Scientist: The target is an HPt domain-containing protein from Salinimonas: MVDMTKVPECELSRRLGGDSTLVRKLLCRFSANLPILIVRLSLAIKSNDASRAKSQITMLEEVAKSIGAADLEDQLSMLRVQLADLPAENPGLLQTDVETIAVNFRQHLEKRFAITPEDRPDSTVL

The starting nanobody is: QVQLVESGGGLVQAGDSLRLSCAASGRTSRILAMGWFRQALGKEREFVAVISWAGSRTYYTDSVKGRFTISRDNAKNTVYLQMNSLKPEDTAVYYCARADYLVGYSYQEEGSYQYWGQGTQVTVSS

Backbone model:
């Protein structure tokens, strides 16, 4: 029988003392905000605002690290390197990178934490 | 244009060492990971080792842990596979592989790699 009360081992879980309810609430909030964060990143890149794009990448990298998503950390770091060459020679490729990162975040949350887009955060947890 | 050039294969005796090299060309700022797969006669190609570019994270298939070491030289855009304590069951064609993006796959799956070398034969006699 699978123990559904356990959270995966990760930096976030360790920092919260293994409190699976709090981990889930914070990640549901992130999940709900993810589409907005991705749009902000995409728009920063399209407007050649490397500083704003780097800020968005840094925040996403910190989340990816805290949830044990090493492949997402690598993808975000690679995207950061591309920002040195804005305006991009191939803006569609950077847009594909952003979309891939969004898909992979969603898949990580679903596979590792059982969080789907239908899950809603409890706004009073703040 | 991405090209992967392998070298270092050969015929050796059990217990010997070999070092494989794979040099990458093309836009190297796009590299997410590079690694090695192998295919023994009559078998499917299998994962051996990978190094991620941004975090220098390494992963190995269980049968080579402690004997093989993957490393890289950023200045030469080259990945190396140091193969120690070789066994007859290590006999295979070794392929270099490069991933520039990752959607729904892990570094250990061959579907995650967009570019492949021609292969270099490693033969370990008893």
């Amino acid at each position: 029988m699978v123990d559904m009360t356990k959270v995966p081992e990760c930096e976030l879980s360790r920092r919260l003392g293994g409190d699976s309810t709090l981990v889930r609430k914070l990640l549901c909030r992130f999940s709900a905000n993810l589409p907005i964060l991705i749009v902000r990143l995409s728009l920063a890149i399209k407007s050649n605002d490397a500083s704003r794009a780097k800020s968005q990448i840094t925040m996403l990298e910190e989340v990816a690290k805290s949830i044990g998503a090493a492949d997402l950390e690598d993808q975000l770091s690679m995207l950061r390197v591309q920002l040195a060459d804005l305006p991009a020679e191939n803006p569609g490729l950077l847009q594909t990178d952003v979309e891939t990162i969004a898909v992979n975040f969603r898949q990580h949350l679903e596979k590792r934490f059982a969080i789907t887009p239908e899950d809603r955060p409890d706004s009073t947890v703040l | 244009q991405v090209q992967l050039v392998e070298s270092g294969g050969g015929l050796v005796q059990a217990g010997d060492s070999l070092r494989l090299s794979c040099a990458a060309s093309g836009r190297t700022s796009r590299i997410l990971a590079m690694g090695w797969f192998r295919q023994a006669l009559g078998k499917e190609r299998e994962f051996v080792a990978v190094i991620s570019w941004a975090g220098s994270r390494t992963y190995y298939t269980d049968s080579v842990k402690g004997r093989f070491t993957i490393s890289r030289d950023n200045a030469k855009n080259t990945v190396y596979l140091q193969m120690n304590s070789l066994k007859p069951e290590d006999t295979a064609v070794y392929y270099c592989a490069r991933a520039d993006y990752l959607v729904g796959y892990s570094y250990q799956e061959e579907g995650s790699y967009q570019y492949w070398g021609q292969g270099t034969q490693v033969t370990v006699s008893s």

With each chain numbered sequentially, how does it sit?

Colleague: Against a helical face. In CDR1, S29 hydrogen-bonds to target Q82, R30 reaches M78, L93 and D97, and L32 rests on D74 and Q75. CDR2's R57 pairs with target E73 and D74, while CDR3's L102, V103 and Y107 cover target D71, D74, Q75, T100 and N104. All structures and outcomes here are computed, with no experimental confirmation.

Scientist: Take Y to L at position 59 with Y to R at position 107. Y59 grazes target A70; Y107 lies against D71 and hydrogen-bonds to D74.

Colleague: The pair is predicted to be beneficial and becomes the running best. L59 makes no lasting contact and R107 only brushes target D71. Binder R57 switches a salt bridge from E73 to D71, and binder S29 gains a hydrogen bond to Q82. Added positive charge may suit this acidic patch, but neither substitution is tested alone.

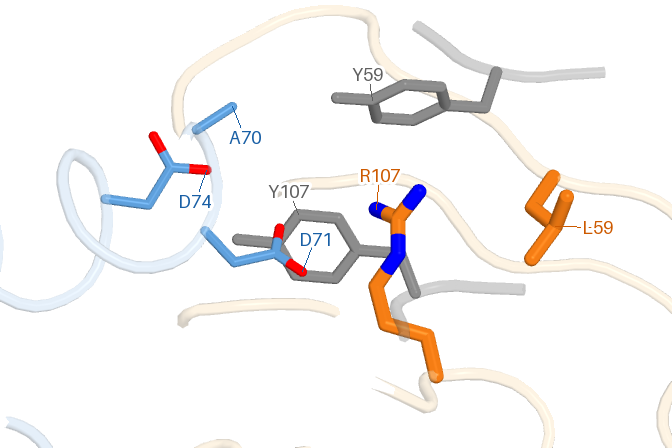
Y to R at position 107 and Y to L at position 59 near target A70, D71 and D74, with old side chains gray, new ones orange and target residues blue. These views use one predicted model apiece and draw its polar contacts as dashes; the text counts only contacts that most of the models share.

Scientist: What about R to G at position 30? That arginine lies against target M78 and L93 and salt-bridges to D97.

Colleague: It is predicted to be strongly deleterious, with no reliable placement on the target. Glycine probably lacks both the hydrophobic stem and the charged tip needed there.

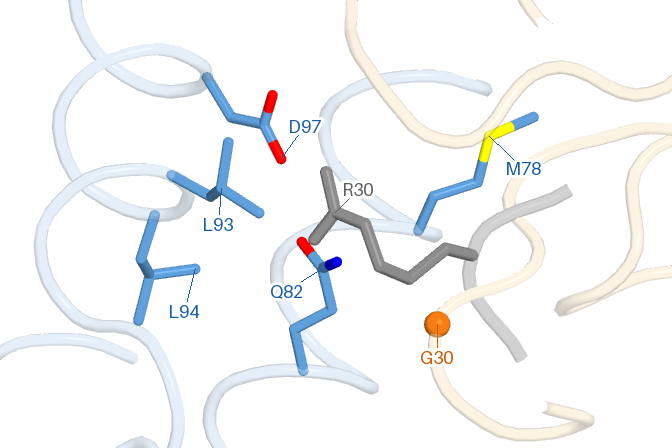
R to G at position 30, near target M78, L93 and D97.

Scientist: And R to W at position 30, facing those same residues?

Colleague: Also predicted to be highly deleterious, leaving the docking uncertain. Tryptophan offers hydrophobic bulk but cannot salt-bridge to target D97, so bulk alone seems insufficient.

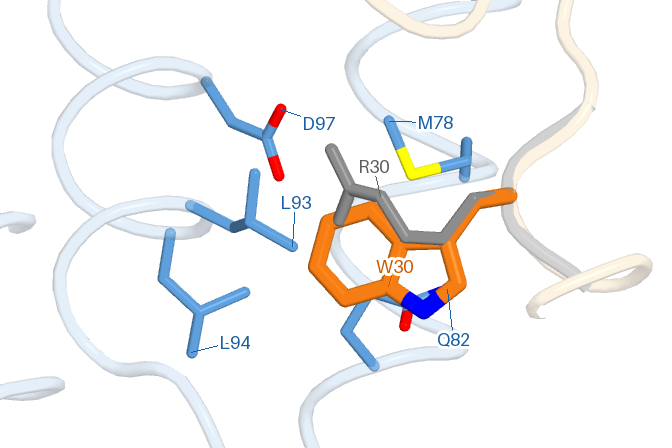
R to W at position 30, overlaid on the earlier pose near target M78, L93 and D97.

Scientist: Consider R to N at position 57, where arginine rests on target A70 and pairs with D71 and D74.

Colleague: The predicted effect is severely deleterious. N57 manages only a hydrogen bond to target D74. Binder R30 gains contact with Q82, but binder S29 and L102 lose hydrogen bonds to Q82 and N104. A short, neutral amide probably cannot hold both acids.

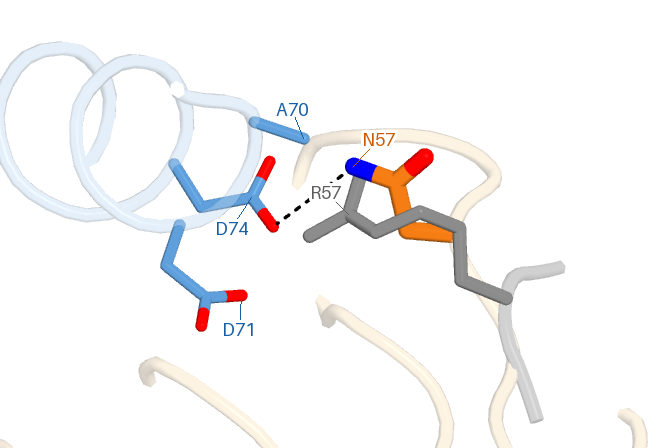
R to N at position 57, near target A70, D71 and D74.

Scientist: How does R to V at position 30 fare against target M78, L93 and D97?

Colleague: It is predicted to be very deleterious, and no dependable pose emerges. Valine is hydrophobic but presumably too short, and has no charge for D97.

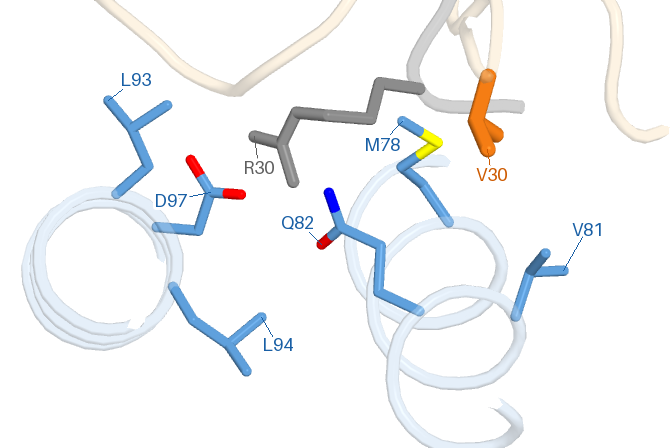
R to V at position 30, near target M78, L93 and D97.

Scientist: Take S to G at position 52 with R to I at position 57. S52 skims target D74; R57 holds A70, D71 and D74.

Colleague: Together they are predicted to be strongly deleterious, with the arrangement unresolved. Losing arginine's salt bridges is a plausible cause, though glycine could also loosen CDR2.

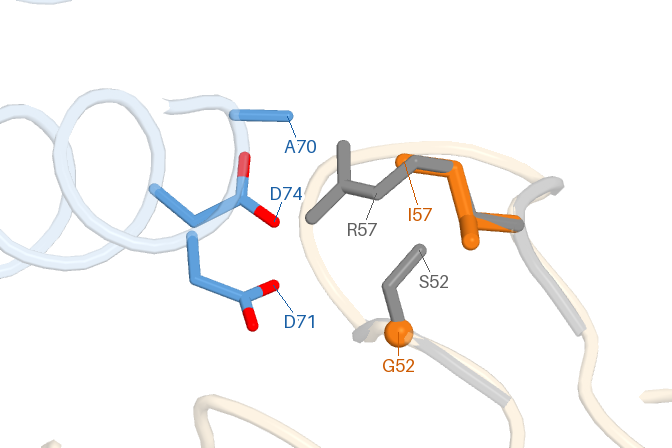
R to I at position 57 and S to G at position 52, overlaid on the earlier pose near target A70, D71 and D74.

Scientist: What of R to K at position 30, by target D97, with Y to R at position 105? Y105 touches target D71 and H108 and hydrogen-bonds to the backbone of N104.

Colleague: This combination is predicted to be highly deleterious and finds no convincing fit. Lysine keeps the charge, but with the tyrosine also gone, its adequacy remains unknown.

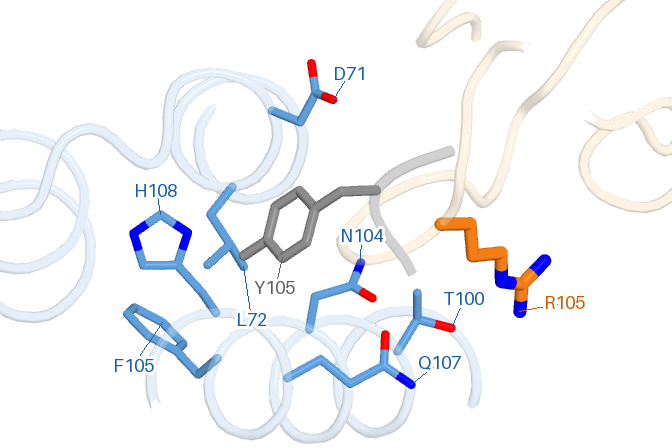
Y to R at position 105, overlaid on the earlier pose near target D71, N104 and H108.

Scientist: And D to N at position 100? The aspartate hardly reaches target M78.

Colleague: The prediction is severely deleterious, without a trustworthy pose. Target contacts don't explain it; perhaps the acid helps shape CDR3.

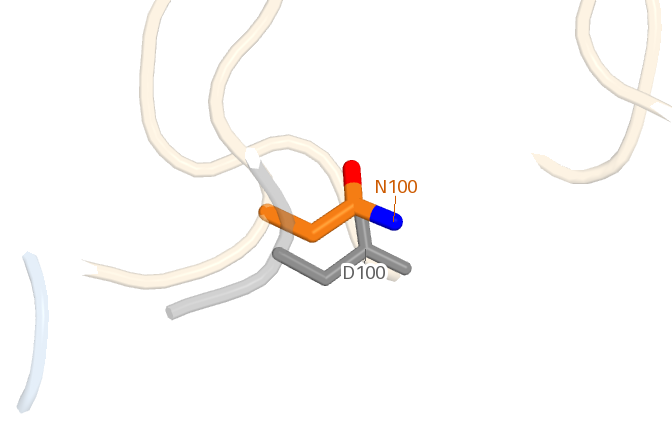
D to N at position 100, with no target residue close enough to draw.

Scientist: How about V to N at position 103? In the running best, this valine just brushes target N104.

Colleague: That is predicted to be deleterious. N103 has no sustained contact, and neighbouring L102 loses its backbone hydrogen bond to target N104. Valine's branched side chain may help position the loop.

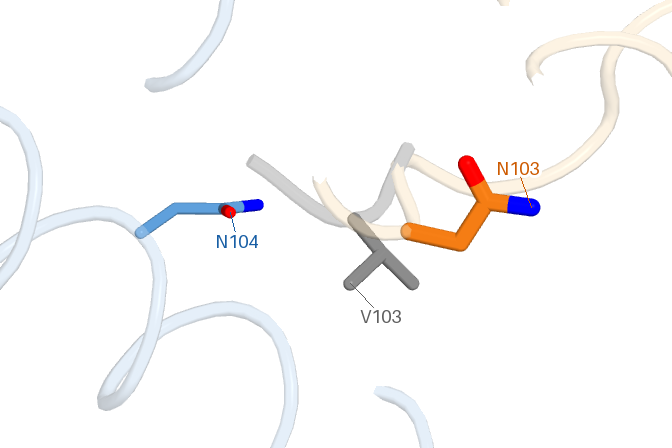
V to N at position 103, near target N104.

Scientist: Consider L to H at position 32, which nestles against target D74, Q75 and M78.

Colleague: Histidine is predicted to be strongly deleterious, leaving the placement uncertain. A polar ring probably fits beside the methionine less well than leucine does.

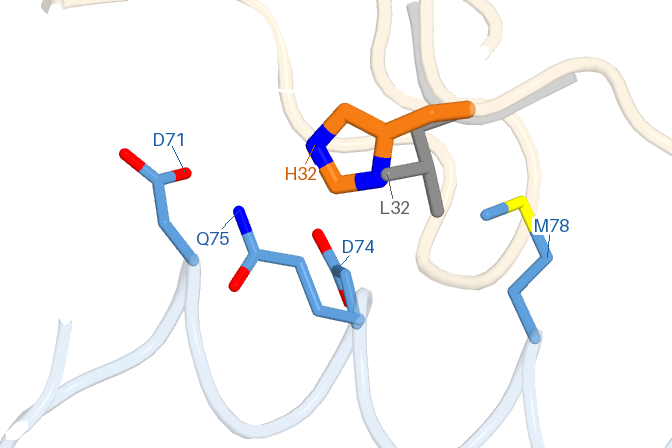
L to H at position 32, near target D74, Q75 and M78.

Scientist: What does Y to F at position 105 do to the contacts with target D71, N104 and H108?

Colleague: Removing the hydroxyl is predicted to be deleterious. F105 keeps no stable contact and the nanobody shifts. Binder A54, R57 and L102 gain packing, but S29's hydrogen bond to Q82, R30's contact with M78 and R57's bridge to D71 go. The hydroxyl probably anchors the ring.

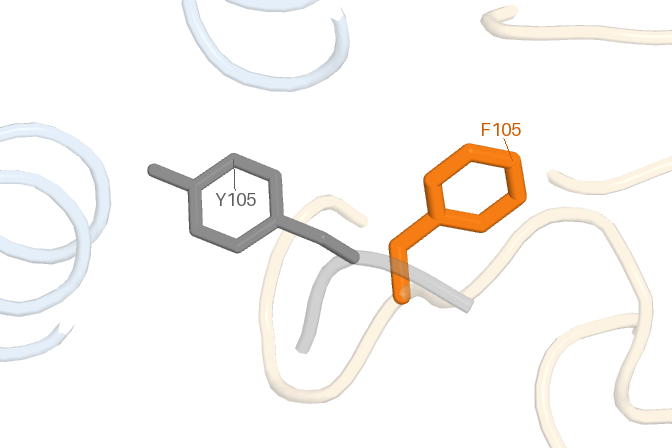
Y to F at position 105, with the old binder overlaid on the new pose and no target residue close enough to draw.

Scientist: Take R to L at position 57 with L to H at position 102. R57 pairs with target D71 and D74; L102's backbone hydrogen-bonds to Q75 and N104.

Colleague: The design is predicted to be very deleterious and lacks a credible pose. Leucine cannot form those salt bridges, which may suffice as an explanation, though histidine could contribute.

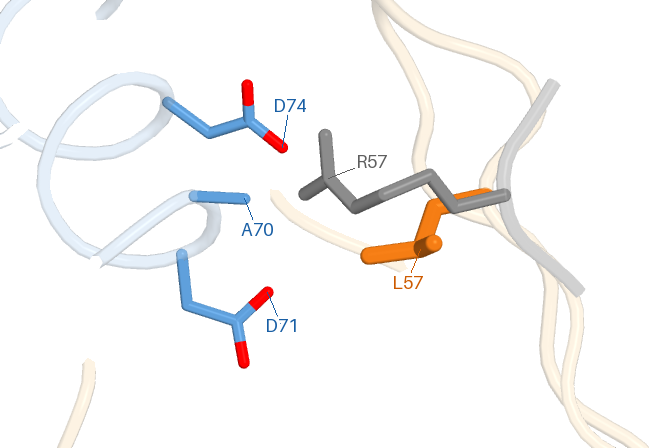
R to L at position 57, overlaid on the earlier pose near target A70, D71 and D74.

Scientist: And G to D at position 104? The glycine's backbone hydrogen-bonds to the target's N104.

Colleague: A heavily deleterious result is predicted. The aspartate only grazes target V103, N104 and Q107, without that bond. Glycine may permit a close approach or turn that a side chain hinders.

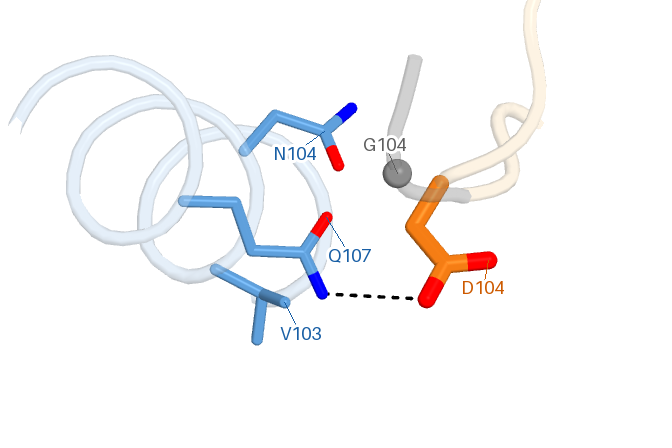
G to D at position 104, near target V103, N104 and Q107.

Scientist: What about R to V at position 30 with Y to S at position 105, whose old residues meet target D97 and D71 respectively?

Colleague: These are predicted to be severely deleterious, with no settled docking. Valine alone already does that, so serine's effect cannot be read.

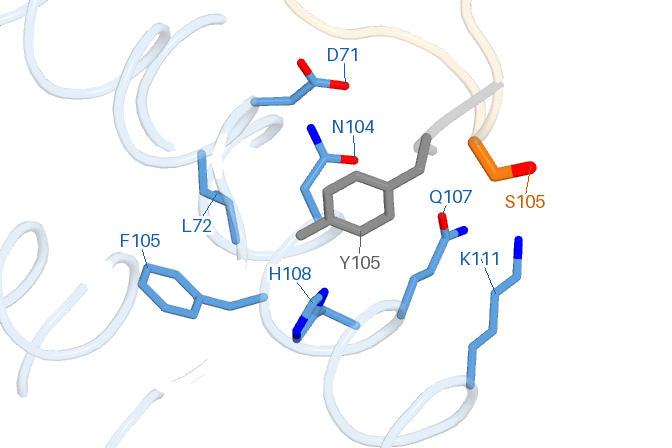
Y to S at position 105, overlaid on the earlier pose near target D71, N104 and H108.

Scientist: Consider R to T at position 30 with D to Q at position 100. R30 spans target M78, L93 and D97; D100 skims M78.

Colleague: The pair is predicted to be strongly deleterious, again without a reliable pose. Either lost charge could be responsible, since both positions are sensitive individually.

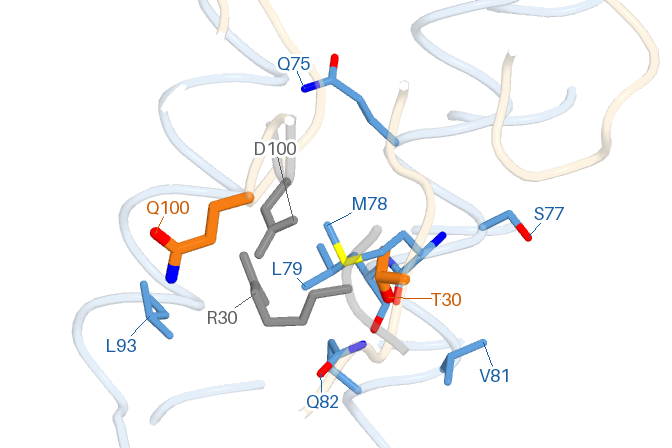
R to T at position 30 and D to Q at position 100, overlaid on the earlier pose near target M78, Q82 and L93.

Scientist: How does Y to A at position 101 fare? The tyrosine rests on target T96.

Colleague: It is predicted to be beneficial and joins the substitutions at 59 and 107 in the running best. A101 has no persistent contact, but the pose shifts. Binder A54 meets S77, and R57 packs against E73 and hydrogen-bonds to its backbone. R57's bridge to D71 goes, as do hydrogen bonds from binder S29 and G104. Removing the ring may let the loops settle more favorably.

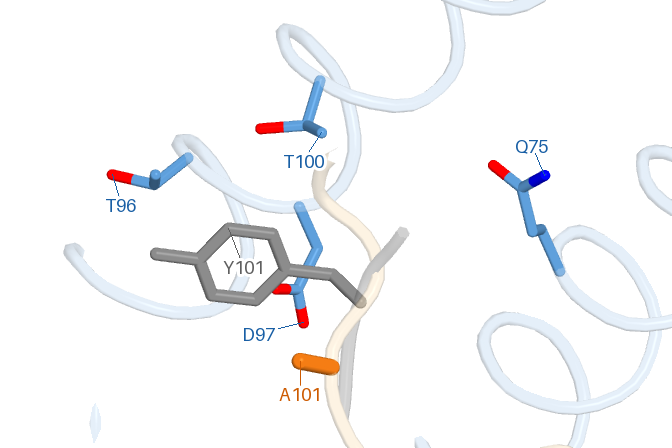
Y to A at position 101, near target T96, D97 and T100.

Scientist: Take L to N at position 32 with R to K at position 57. L32 now touches target Q75 and M78; R57 engages A70, E73, D74 and S77.

Colleague: Jointly they are predicted to be highly deleterious, leaving the fit unresolved. Asparagine sacrifices hydrophobic packing and lysine offers fewer hydrogen bonds; either might matter.

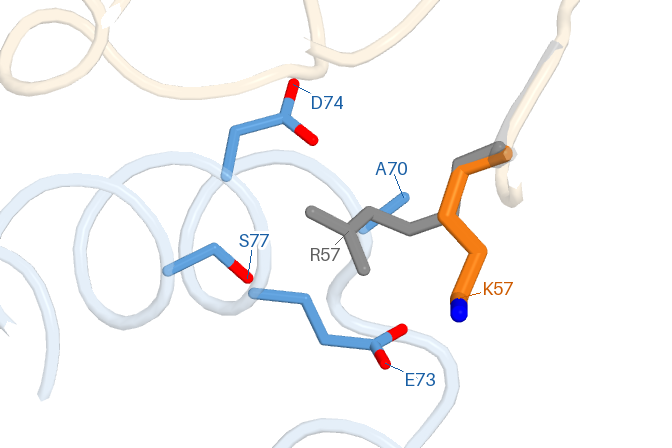
R to K at position 57, overlaid on the earlier pose near target A70, E73, D74 and S77.

Scientist: And L to R at position 32 with L to H at position 102? Both leucines touch target Q75 and M78. L102 also meets D97, T100 and I101, its backbone bonding to N104.

Colleague: That is predicted to be severely deleterious, with no dependable placement. Two polar replacements probably disrupt the packing around M78, though their effects cannot be separated.

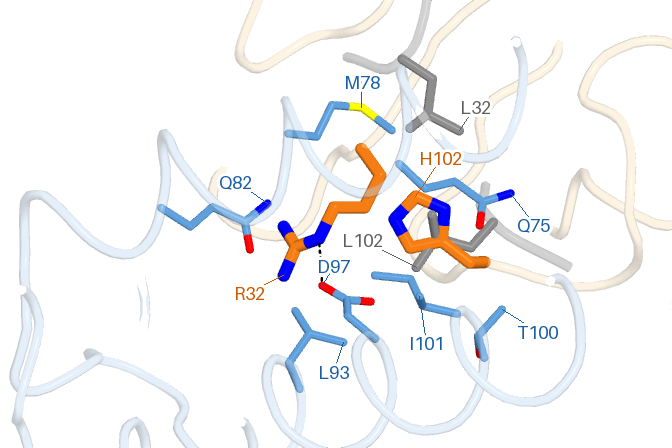
L to H at position 102 and L to R at position 32, near target Q75, M78, D97 and I101.

Scientist: Which design is best overall?

Colleague: The one carrying L59, A101 and R107. It is predicted to be much better than the start, with a confidently modelled interface: QVQLVESGGGLVQAGDSLRLSCAASGRTSRILAMGWFRQALGKEREFVAVISWAGSRTLYTDSVKGRFTISRDNAKNTVYLQMNSLKPEDTAVYYCARADALVGYSRQEEGSYQYWGQGTQVTVSS

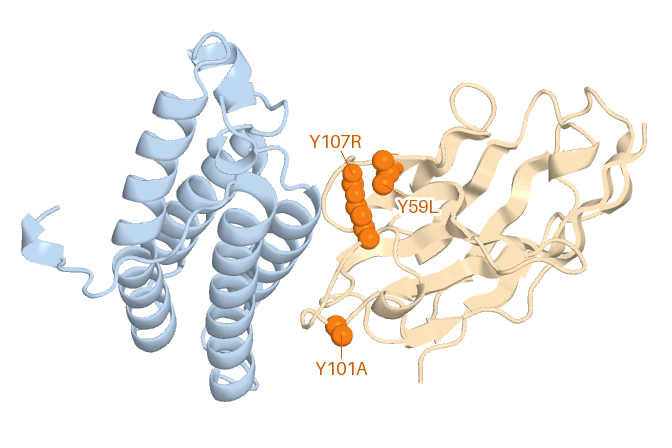
The final complex, with the target pale blue, the binder pale orange and side chains differing from the start as orange spheres.

Scientist: What does this target want from a binder?

Colleague: The predictions favor arginines facing its acids: binder R30 at D97, R57 at E73 and D74, and R107, which ends up salt-bridged to D71. They favor leucines at binder positions 32 and 102 against target Q75 and M78, and tyrosine at 105, finally hydrogen-bonded to D74. Small alanine suits binder position 101, alongside the original D100, V103 and G104. They disfavor uncharged replacements at 30 and 57, polar ones at 32 or 103, an acid at 104, and losing either the charge at 100 or the hydroxyl at 105.